# Fitting an antibody to a ribonuclease P protein

A tyrosine on a β-strand, beside a tryptophan and close to several lysines, marks this site on the ribonuclease P protein component of *Candidatus* Hepatoplasma crinochetorum. The binder is an antibody Fv, numbered sequentially along each chain. All structures and binding effects here are model predictions, and experiments might disagree.

Target: MKKIYSLKNKQLFQKVLSEGKKWYSEYFSIFYLPNDETKIGISIPKKHGDAVFRNKQKRQIKNIIGNFQNLNLIKKNFIIIVKKPFYDLSFEKKEQIIINLLNKFI

Starting design: VH: EVQLVESGGGLVQPGGSLRLSCAASGFDIDDYAMHWVRQAPGKGLEWVASIYVEVDLTSYADSVKGRFTISADTSKNTAYLQMNSLRAEDTAVYYCARVLVSDDPEGSRGVFAYWGQGTLVTVSS VL: DIQMTQSPSSLSASVGDRVTITCRASQSIDNILAWYQQKPGKAPKLLIYSASTLQSGVPSRFSGSRSGTDFTLTISSLQPEDFATYYCQQADKLPLTFGQGTKVEIK

Backbone model:
């Protein structure tokens, strides 16, 4: 995932959590606000595994998102919080689920 | 088989305190926003507080800010409502509730698919 | 805060009647509105979310619609088990707010 799409601002992250629209699905909790650009934050809960596990899962998700064409069309500050059922999926299924998630917001 | 079971209600004098519990089963409470909603006798429903443990997000109705504290113990899969400085107008049945899960991004924003049975709090001299 | 104005506050109807309950939001809430049914001594039960989507297990005689900030719950043919109090709820913004309720009574 290109750095231009990373949500890095802590104040903006907190604003999205408190003021953003919220969506609860089987694999994710999603928080988002409209924006002129696409910014994506990925959160892997600490209770889901150690740092090595969490960093591996985060890298997989970033790689899938980085390969998504038209990411610039989402135009939201967008936070993805990952749920446990996601980790047990094959990489191909993870890819399909992330692509489907992103397509709901274009 | 999502279940929510409230406990800790009772009779208390004005200025007193109570702690309500909401024991959850069939899901992990830190994966969803959990809410408290109350209903005064013969009255309508009033949202009180919410918590989303995973991102440490809490919110309160103005009527309870500074007096009530929502919290959770994820090891016990239980949410709590600490109620301090209780007033007669806090008399109500207190429900805990969990948000709806939906495949539609617009379908599950603070809508309550699951409710406990409620616990009665009576604040009276 | 978003006020939800529900009408009527009560109504009397017979089994088989078509019943309509309305709810108006004080500002735009998109379609982010739910309807609940509550019987005495029981917790509310979700009927409809997203203004018009029926919750699983809810009979098809219940329906919801939206026109701008006006929302309608319709029971196409009232059944004995439908005598209850009904609440609308906006779920778009905190504080989450409910209408004052509509009591549906047997005539």
């Amino acid at each position: 995932m290109k750095k231009i799409y990373s949500l890095k601002n802590k104040q903006l992250f907190q604003k999205v959590l408190s003021e953003g629209k919220k969506w609860y699905s089987e694999y994710f909790s999603i928080f988002y606000l409209p924006n002129d650009e696409t910014k994506i934050g990925i959160s892997i809960p600490k209770k889901h595994g150690d740092a090595v596990f969490r960093n591996k899962q985060k890298r997989q998700i970033k790689n899938i998102i980085g390969n998504f064409q038209n990411l610039n069309l989402i135009k939201k500050n967008f936070i993805i919080i990952v749920k446990k059922p996601f980790y047990d999926l094959s990489f191909e299924k993870k890819e399909q689920i992330i692509i489907n998630l992103l397509n709901k917001f274009i | 088989e999502v279940q929510l079971v409230e406990s800790g209600g009772g009779l208390v004098q004005p200025g007193g305190s109570l702690r309500l519990s909401c024991a959850a089963s069939g899901f992990d409470i830190d994966d969803y926003a959990m809410h408290w909603v109350r209903q005064a006798p013969g009255k309508g429903l009033e949202w009180v507080a919410s918590i989303y443990v995973e991102v440490d997000l809490t919110s309160y109705a103005d009527s309870v800010k500074g007096r009530f504290t929502i919290s959770a113990d994820t090891s016990k899969n239980t949410a709590y409502l600490q109620m301090n400085s209780l007033r007669a107008e806090d008399t109500a049945v207190y429900y805990c509730a969990r948000v709806l899960v939906s495949d539609d991004p617009e379908g599950s924003r603070g809508v309550f698919a699951y409710w406990g049975q409620g616990t009665l709090v009576t604040v009276s001299s | 805060d978003i006020q939800m104005t529900q009408s009527p506050s009560s109504l009397s109807a017979s089994v088989g009647d078509r019943v309509t309950i309305t709810c108006r939001a004080s500002q735009s809430i998109d379609n982010i509105l739910a309807w609940y049914q509550q019987k005495p001594g029981k917790a509310p039960k979700l009927l409809i979310y997203s203004a018009s989507t029926l919750q699983s297990g809810v009979p098809s005689r219940f329906s919801g619609s939206r026109s701008g900030t006006d929302f309608t719950l319709t029971i196409s043919s009232l059944q004995p088990e439908d005598f209850a109090t009904y609440y609308c709820q906006q779920a778009d913004k905190l504080p989450l707010t409910f209408g004052q309720g509509t009591k549906v009574e047997i005539k």

## The heavy-chain loops around target Tyr24

What do VH E54R in CDR-H2 and V101Q in CDR-H3 do to the starting design? Predicted binding is far weaker. VH Glu54 originally rests against target Pro45, and VH Val101 against target Tyr24 and Ser25. The mutant has no reliable pose, but a positive charge near target Lys47 and a polar replacement for valine are both plausible liabilities.

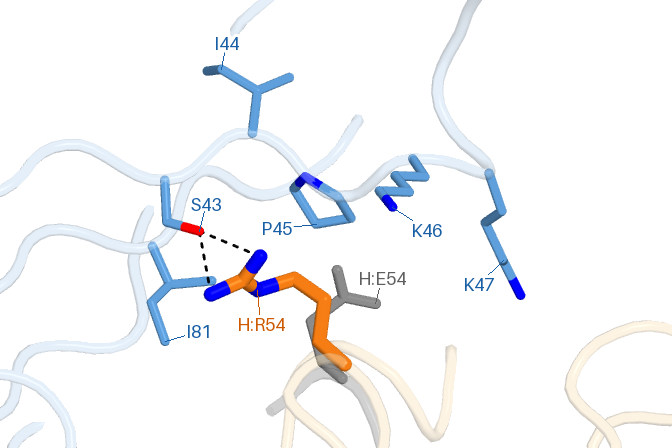
VH E54R near target Pro45 and Lys47, with the old side chain gray, the new one orange and target residues blue. Throughout, dashed lines are the polar contacts of just the one model drawn; the discussion ignores those that don't recur across predictions.

How does VH Y32K in CDR-H1 fare with R109K in CDR-H3? Predicted binding is about the same. VH Lys32 puts a like charge near target Lys83, which the tyrosine only grazed. VH Lys109 gives up arginine's packing on target Lys21 and Lys22 and its hydrogen bond to target Tyr32, but also eases the charge conflict with Lys21. These effects may cancel.

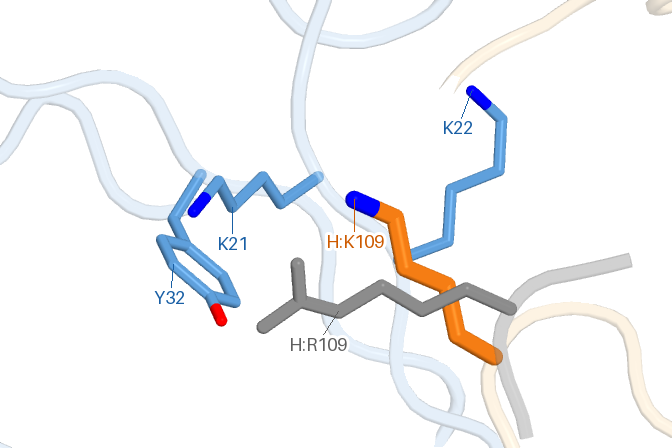
VH R109K with target Lys21, Lys22 and Tyr32.

What follows from shortening two VH side chains, with E54D and, in CDR-H3, V99A? The mutant is predicted to bind more weakly. VH Ala99 still meets target Tyr24, as valine did, but VH Asp54 falls short of target Pro45. VH Tyr52 also loses its hydrogen bond to target Ser29, so reach may matter in CDR-H2 as well as charge.

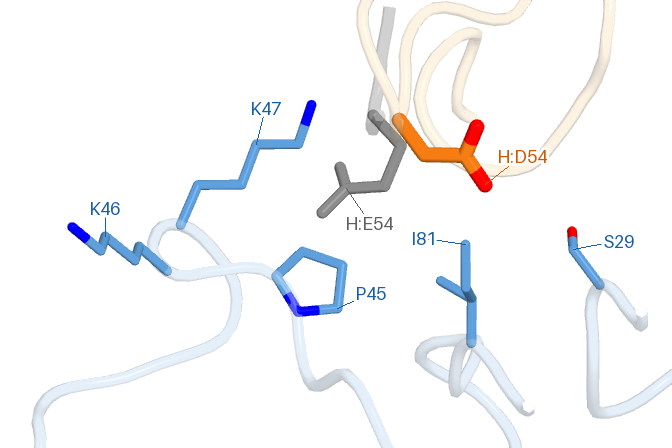
VH E54D with target Ser29, Pro45 and Lys47.

## The tip of CDR-H3 and the neighboring loops

What is the effect of VH D31E in CDR-H1 with P105I in CDR-H3? The pair is expected to reduce affinity sharply, and no dependable pose emerges. VH Asp31 only skims the target in the running best, whereas VH Pro105 nestles against target Trp23, Lys104 and Phe105. Isoleucine is also hydrophobic, but may fail to hold proline's turn.

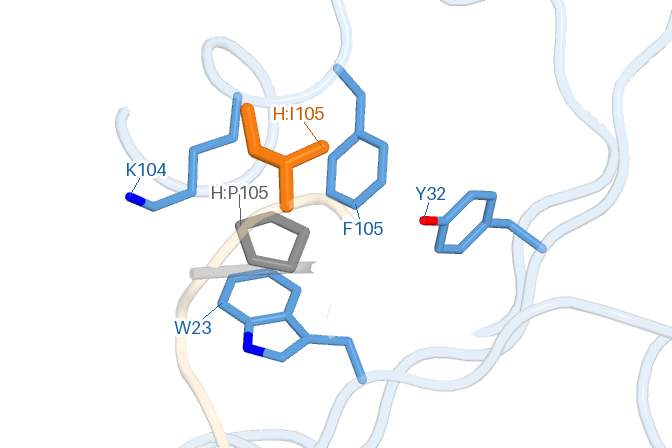
VH P105I, overlaid on the starting pose, with target Trp23, Lys104 and Phe105.

How do VH Y52M in CDR-H2 and S102F in CDR-H3 compare with the running best? Predicted affinity hardly moves. VH Met52 keeps the contact with target Phe31 and reaches Lys22, but lets go of Tyr24 and Ser29. VH Phe102 retains serine's backbone hydrogen bonds to target Trp23 and Tyr24 and adds packing on Trp23, perhaps compensating.

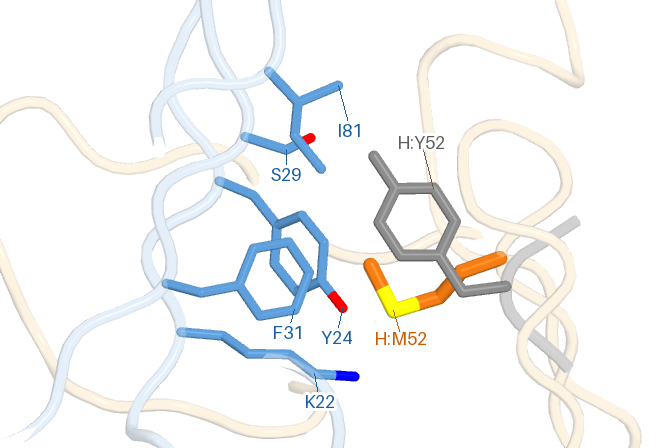
VH Y52M with target Lys22, Tyr24, Ser29 and Phe31.

What happens when VH Y32R accompanies R109K? Predicted binding stays level. Unlike the tyrosine, VH Arg32 hydrogen-bonds to the backbone of target Ser25 and leans on Lys83, though their charges match. VH Lys109 keeps the contact with target Lys22 but drops arginine's bond to target Tyr32. Gains and losses seem to balance.

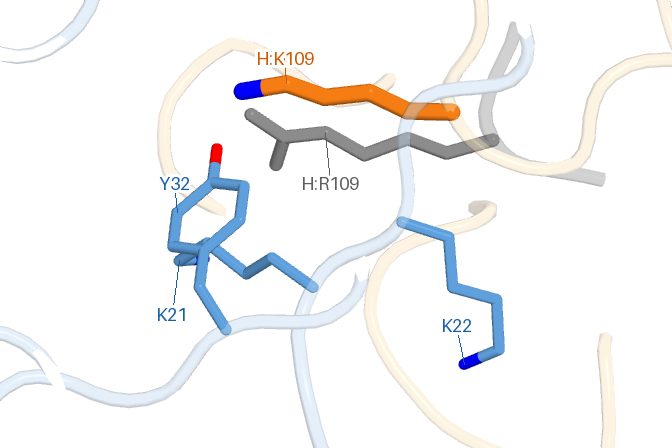
VH R109K with target Lys21, Lys22 and Tyr32.

Where do VH L100Y and D104T, both in CDR-H3, lead? The mutant is predicted to bind about as well as the running best. VH Tyr100 merely brushes target Tyr24, as leucine did. VH Thr104 turns a glancing contact with target Trp23 into a backbone hydrogen bond, but VH Tyr52 and Ser108 lose interactions with target Tyr24, possibly offsetting it.

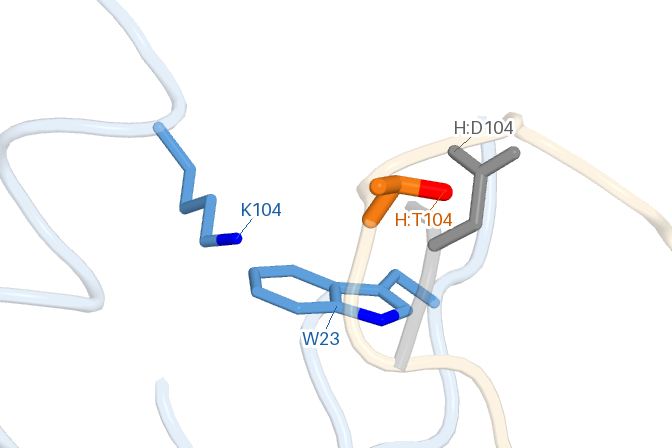
VH D104T with target Trp23 and Lys104.

And the adjacent substitutions VH D104N and P105S? This mutant is predicted to bind far worse, and cannot be placed with confidence. VH Asp104 makes little contact at the start, so suspicion falls on the proline. Small, polar serine offers neither its rigidity nor its nonpolar surface against target Trp23 and Phe105.

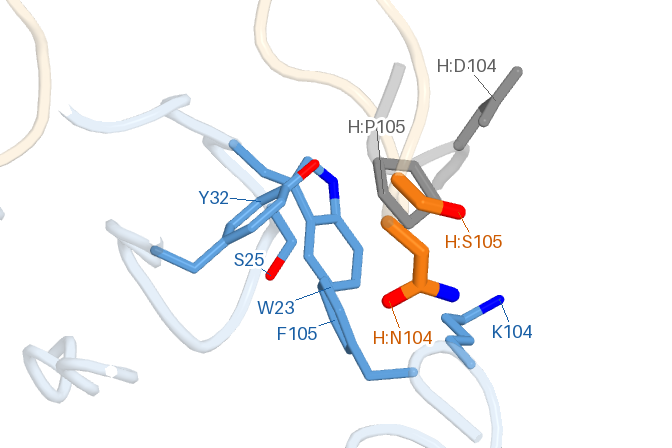
VH P105S and D104N, overlaid on the starting pose, with target Trp23, Lys104 and Phe105.

What comes of VH Y52F with D103I in CDR-H3? Predicted binding is much weaker, with no trustworthy pose. VH Phe52 lacks the hydroxyl that bonds to target Ser29, but so did the tolerated methionine. VH Asp103 makes a backbone hydrogen bond with target Lys104, and replacing an acid beside that lysine with a branched hydrophobe may be the larger cost.

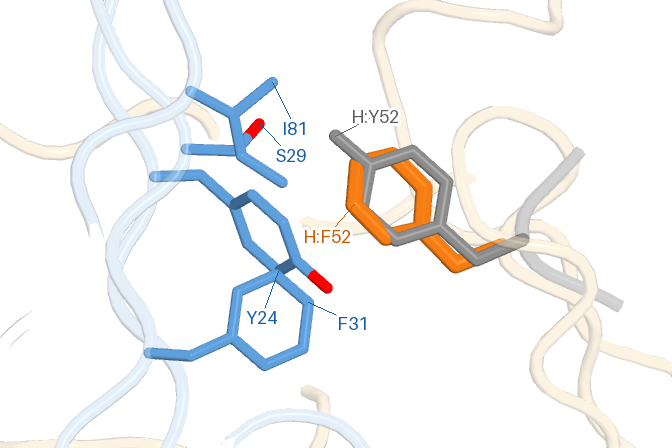
VH Y52F with target Tyr24, Ser29 and Phe31.

## The flanks of CDR-H3

How does the design respond to VH V99M and R109W? The substitutions are expected to reduce affinity. VH Met99 touches target Tyr24, as valine did. VH Trp109 lies against target Lys22, shedding both arginine's repulsion with Lys21 and its bond to target Tyr32. VH Tyr52 and Ser108 lose hydrogen bonds to the target, suggesting that the combined bulk shifts the fit.

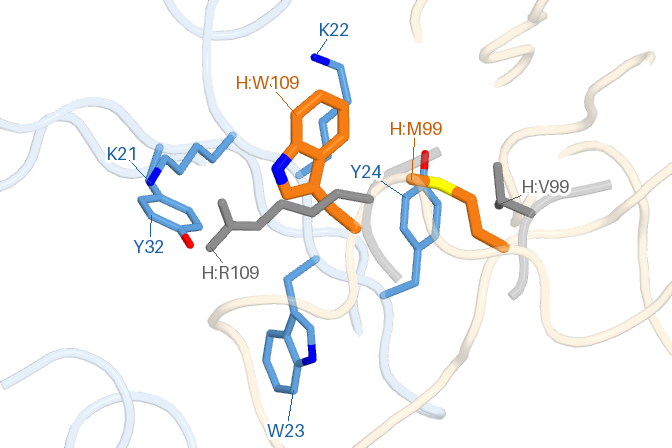
VH R109W and V99M with target Lys21, Lys22, Tyr24 and Tyr32.

What if VH R109W is paired with A33E in CDR-H1? The mutant is predicted to bind more tightly and becomes the running best. VH Ala33 simply packed against target Tyr24, while Glu33 also hydrogen-bonds to it and forms a salt bridge with target Lys22. VH Trp109 covers both residues, and VH Asp31 gains a salt bridge with target Lys47. Trading a base for an acid plausibly suits this lysine-rich surface, though neither substitution is tested alone.

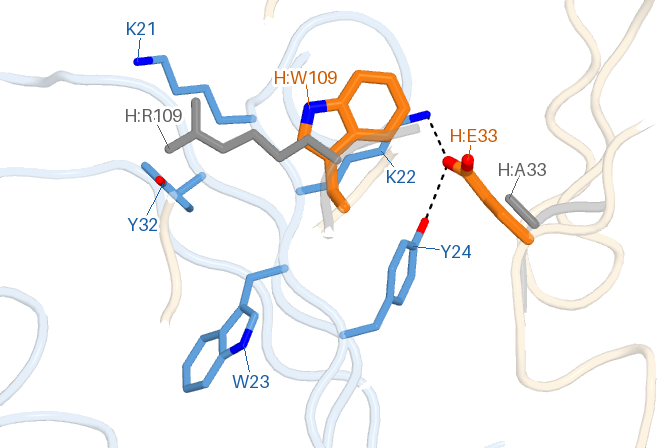
VH R109W and A33E with target Lys21, Lys22 and Tyr24.

From this new running best, what do VH V99G and W109S do? Predicted binding is stronger, and both are carried forward. VH Gly99 gives up valine's contact with target Tyr24, while VH Ser109 keeps touching Tyr24 but leaves Lys22. The salt bridges of VH Asp31 and Glu33 disappear, but VH Ser108 regains its hydrogen bond to the target Tyr24 backbone and VH Asp31 settles against target Lys83. Less bulk at both positions may let the loops seat better.

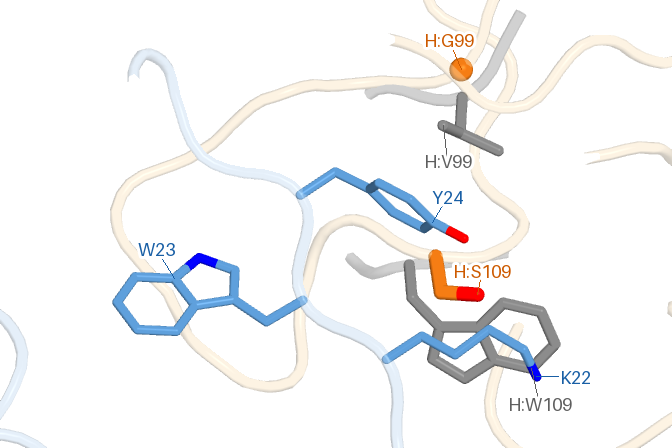
VH W109S and V99G with target Lys22, Trp23 and Tyr24.

## CDR-H3 and the light chain

What does VH S102T do alongside VL L94Y in CDR-L3? The mutant is predicted to bind worse than the running best. VH Thr102 preserves serine's backbone bonds. VL Tyr94 hydrogen-bonds to target Lys22, where leucine made no lasting contact, and salt bridges link VH Glu33 to target Lys22 and VL Asp92 to target Lys21. However, VH Glu33 loses its hydrogen bond to target Tyr24, which may be worth more.

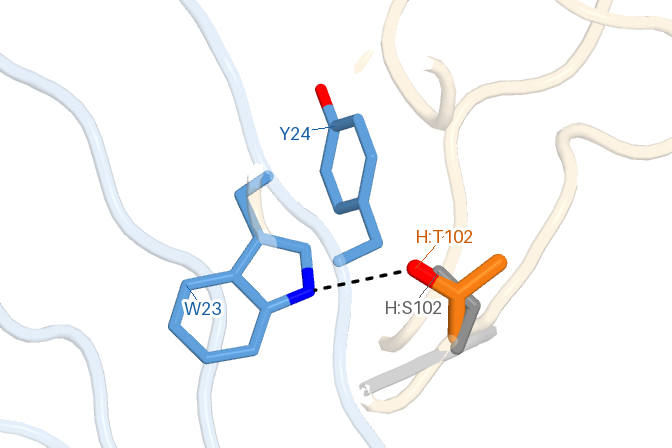
VH S102T with target Trp23 and Tyr24.

How does VL L94Y fare with VH D104S instead? Predicted binding is weaker. VH Ser104 keeps the backbone bond to target Trp23 that aspartate makes in the running best, and VL Tyr94 rests on target Lys22. The same salt bridges appear, and VH Glu33 again parts from the hydroxyl-bearing target Tyr24 as a hydrogen-bond partner.

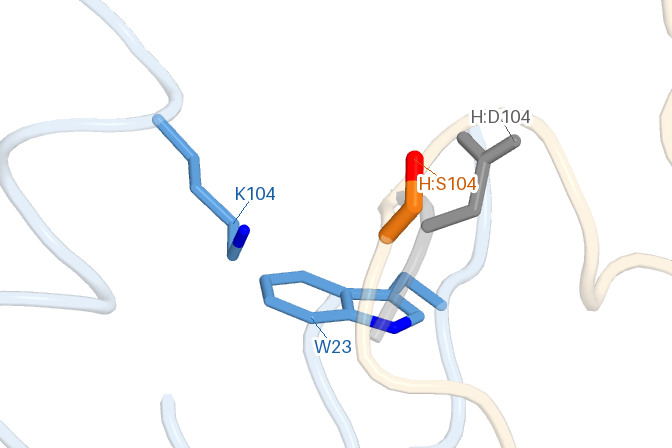
VH D104S with target Trp23 and Lys104.

What about VH D104S with VH L100I? Predicted affinity is essentially unchanged, so the running best stays. VH Ile100 grazes target Tyr24 like leucine, and VH Ser104 keeps the backbone bond to target Trp23. Since D104S is tolerated here, VL L94Y is the likelier cause of the two preceding losses.

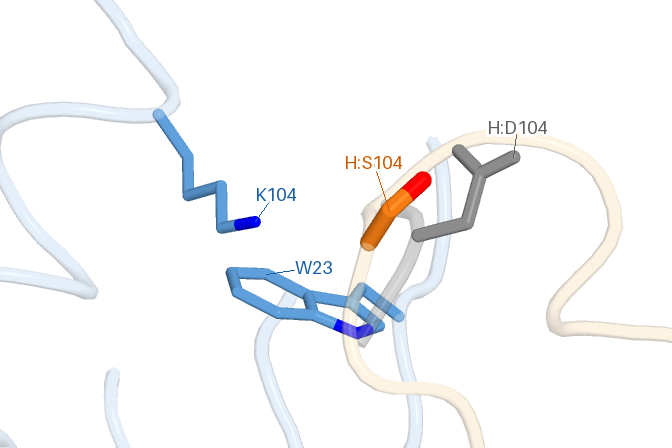
VH D104S with target Trp23 and Lys104.

## The whole interface

The best design carries VH A33E, V99G and R109S, and is predicted to bind far better than the start.

Final design: VH: EVQLVESGGGLVQPGGSLRLSCAASGFDIDDYEMHWVRQAPGKGLEWVASIYVEVDLTSYADSVKGRFTISADTSKNTAYLQMNSLRAEDTAVYYCARGLVSDDPEGSSGVFAYWGQGTLVTVSS VL: DIQMTQSPSSLSASVGDRVTITCRASQSIDNILAWYQQKPGKAPKLLIYSASTLQSGVPSRFSGSRSGTDFTLTISSLQPEDFATYYCQQADKLPLTFGQGTKVEIK

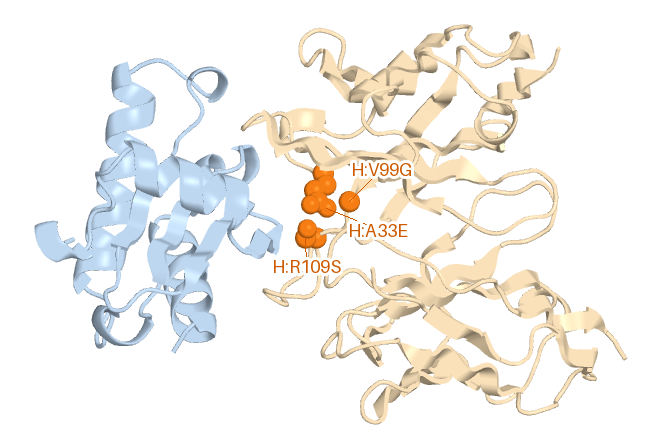
The final complex, with the target pale blue, the binder pale orange and side chains that differ from the start as orange spheres.

## What this target wants

The predictions favor an interface centered on target Trp23 and Tyr24. VH Glu33 hydrogen-bonds to Tyr24 and VH Tyr52 packs against it, while VH Ser102, Asp104 and Ser108 hold the strand through bonds involving backbone atoms. Small residues at VH 99 and 109 suit this arrangement when used together.

They also favor proline at VH 105 against target Trp23 and Phe105, and acids facing the lysines: VH Asp28 by target Lys84, VH Asp30 and Glu54 by Lys47, and VH Asp103 by Lys104. VH 32, 100 and 104 appear more forgiving.

Judging from paired substitutions, the changes to avoid are replacing VH Pro105 or Asp103, shortening VH Glu54 or reversing its charge, and placing tyrosine at VL 94. Extra salt bridges do not appear to repay a lost hydrogen bond to target Tyr24.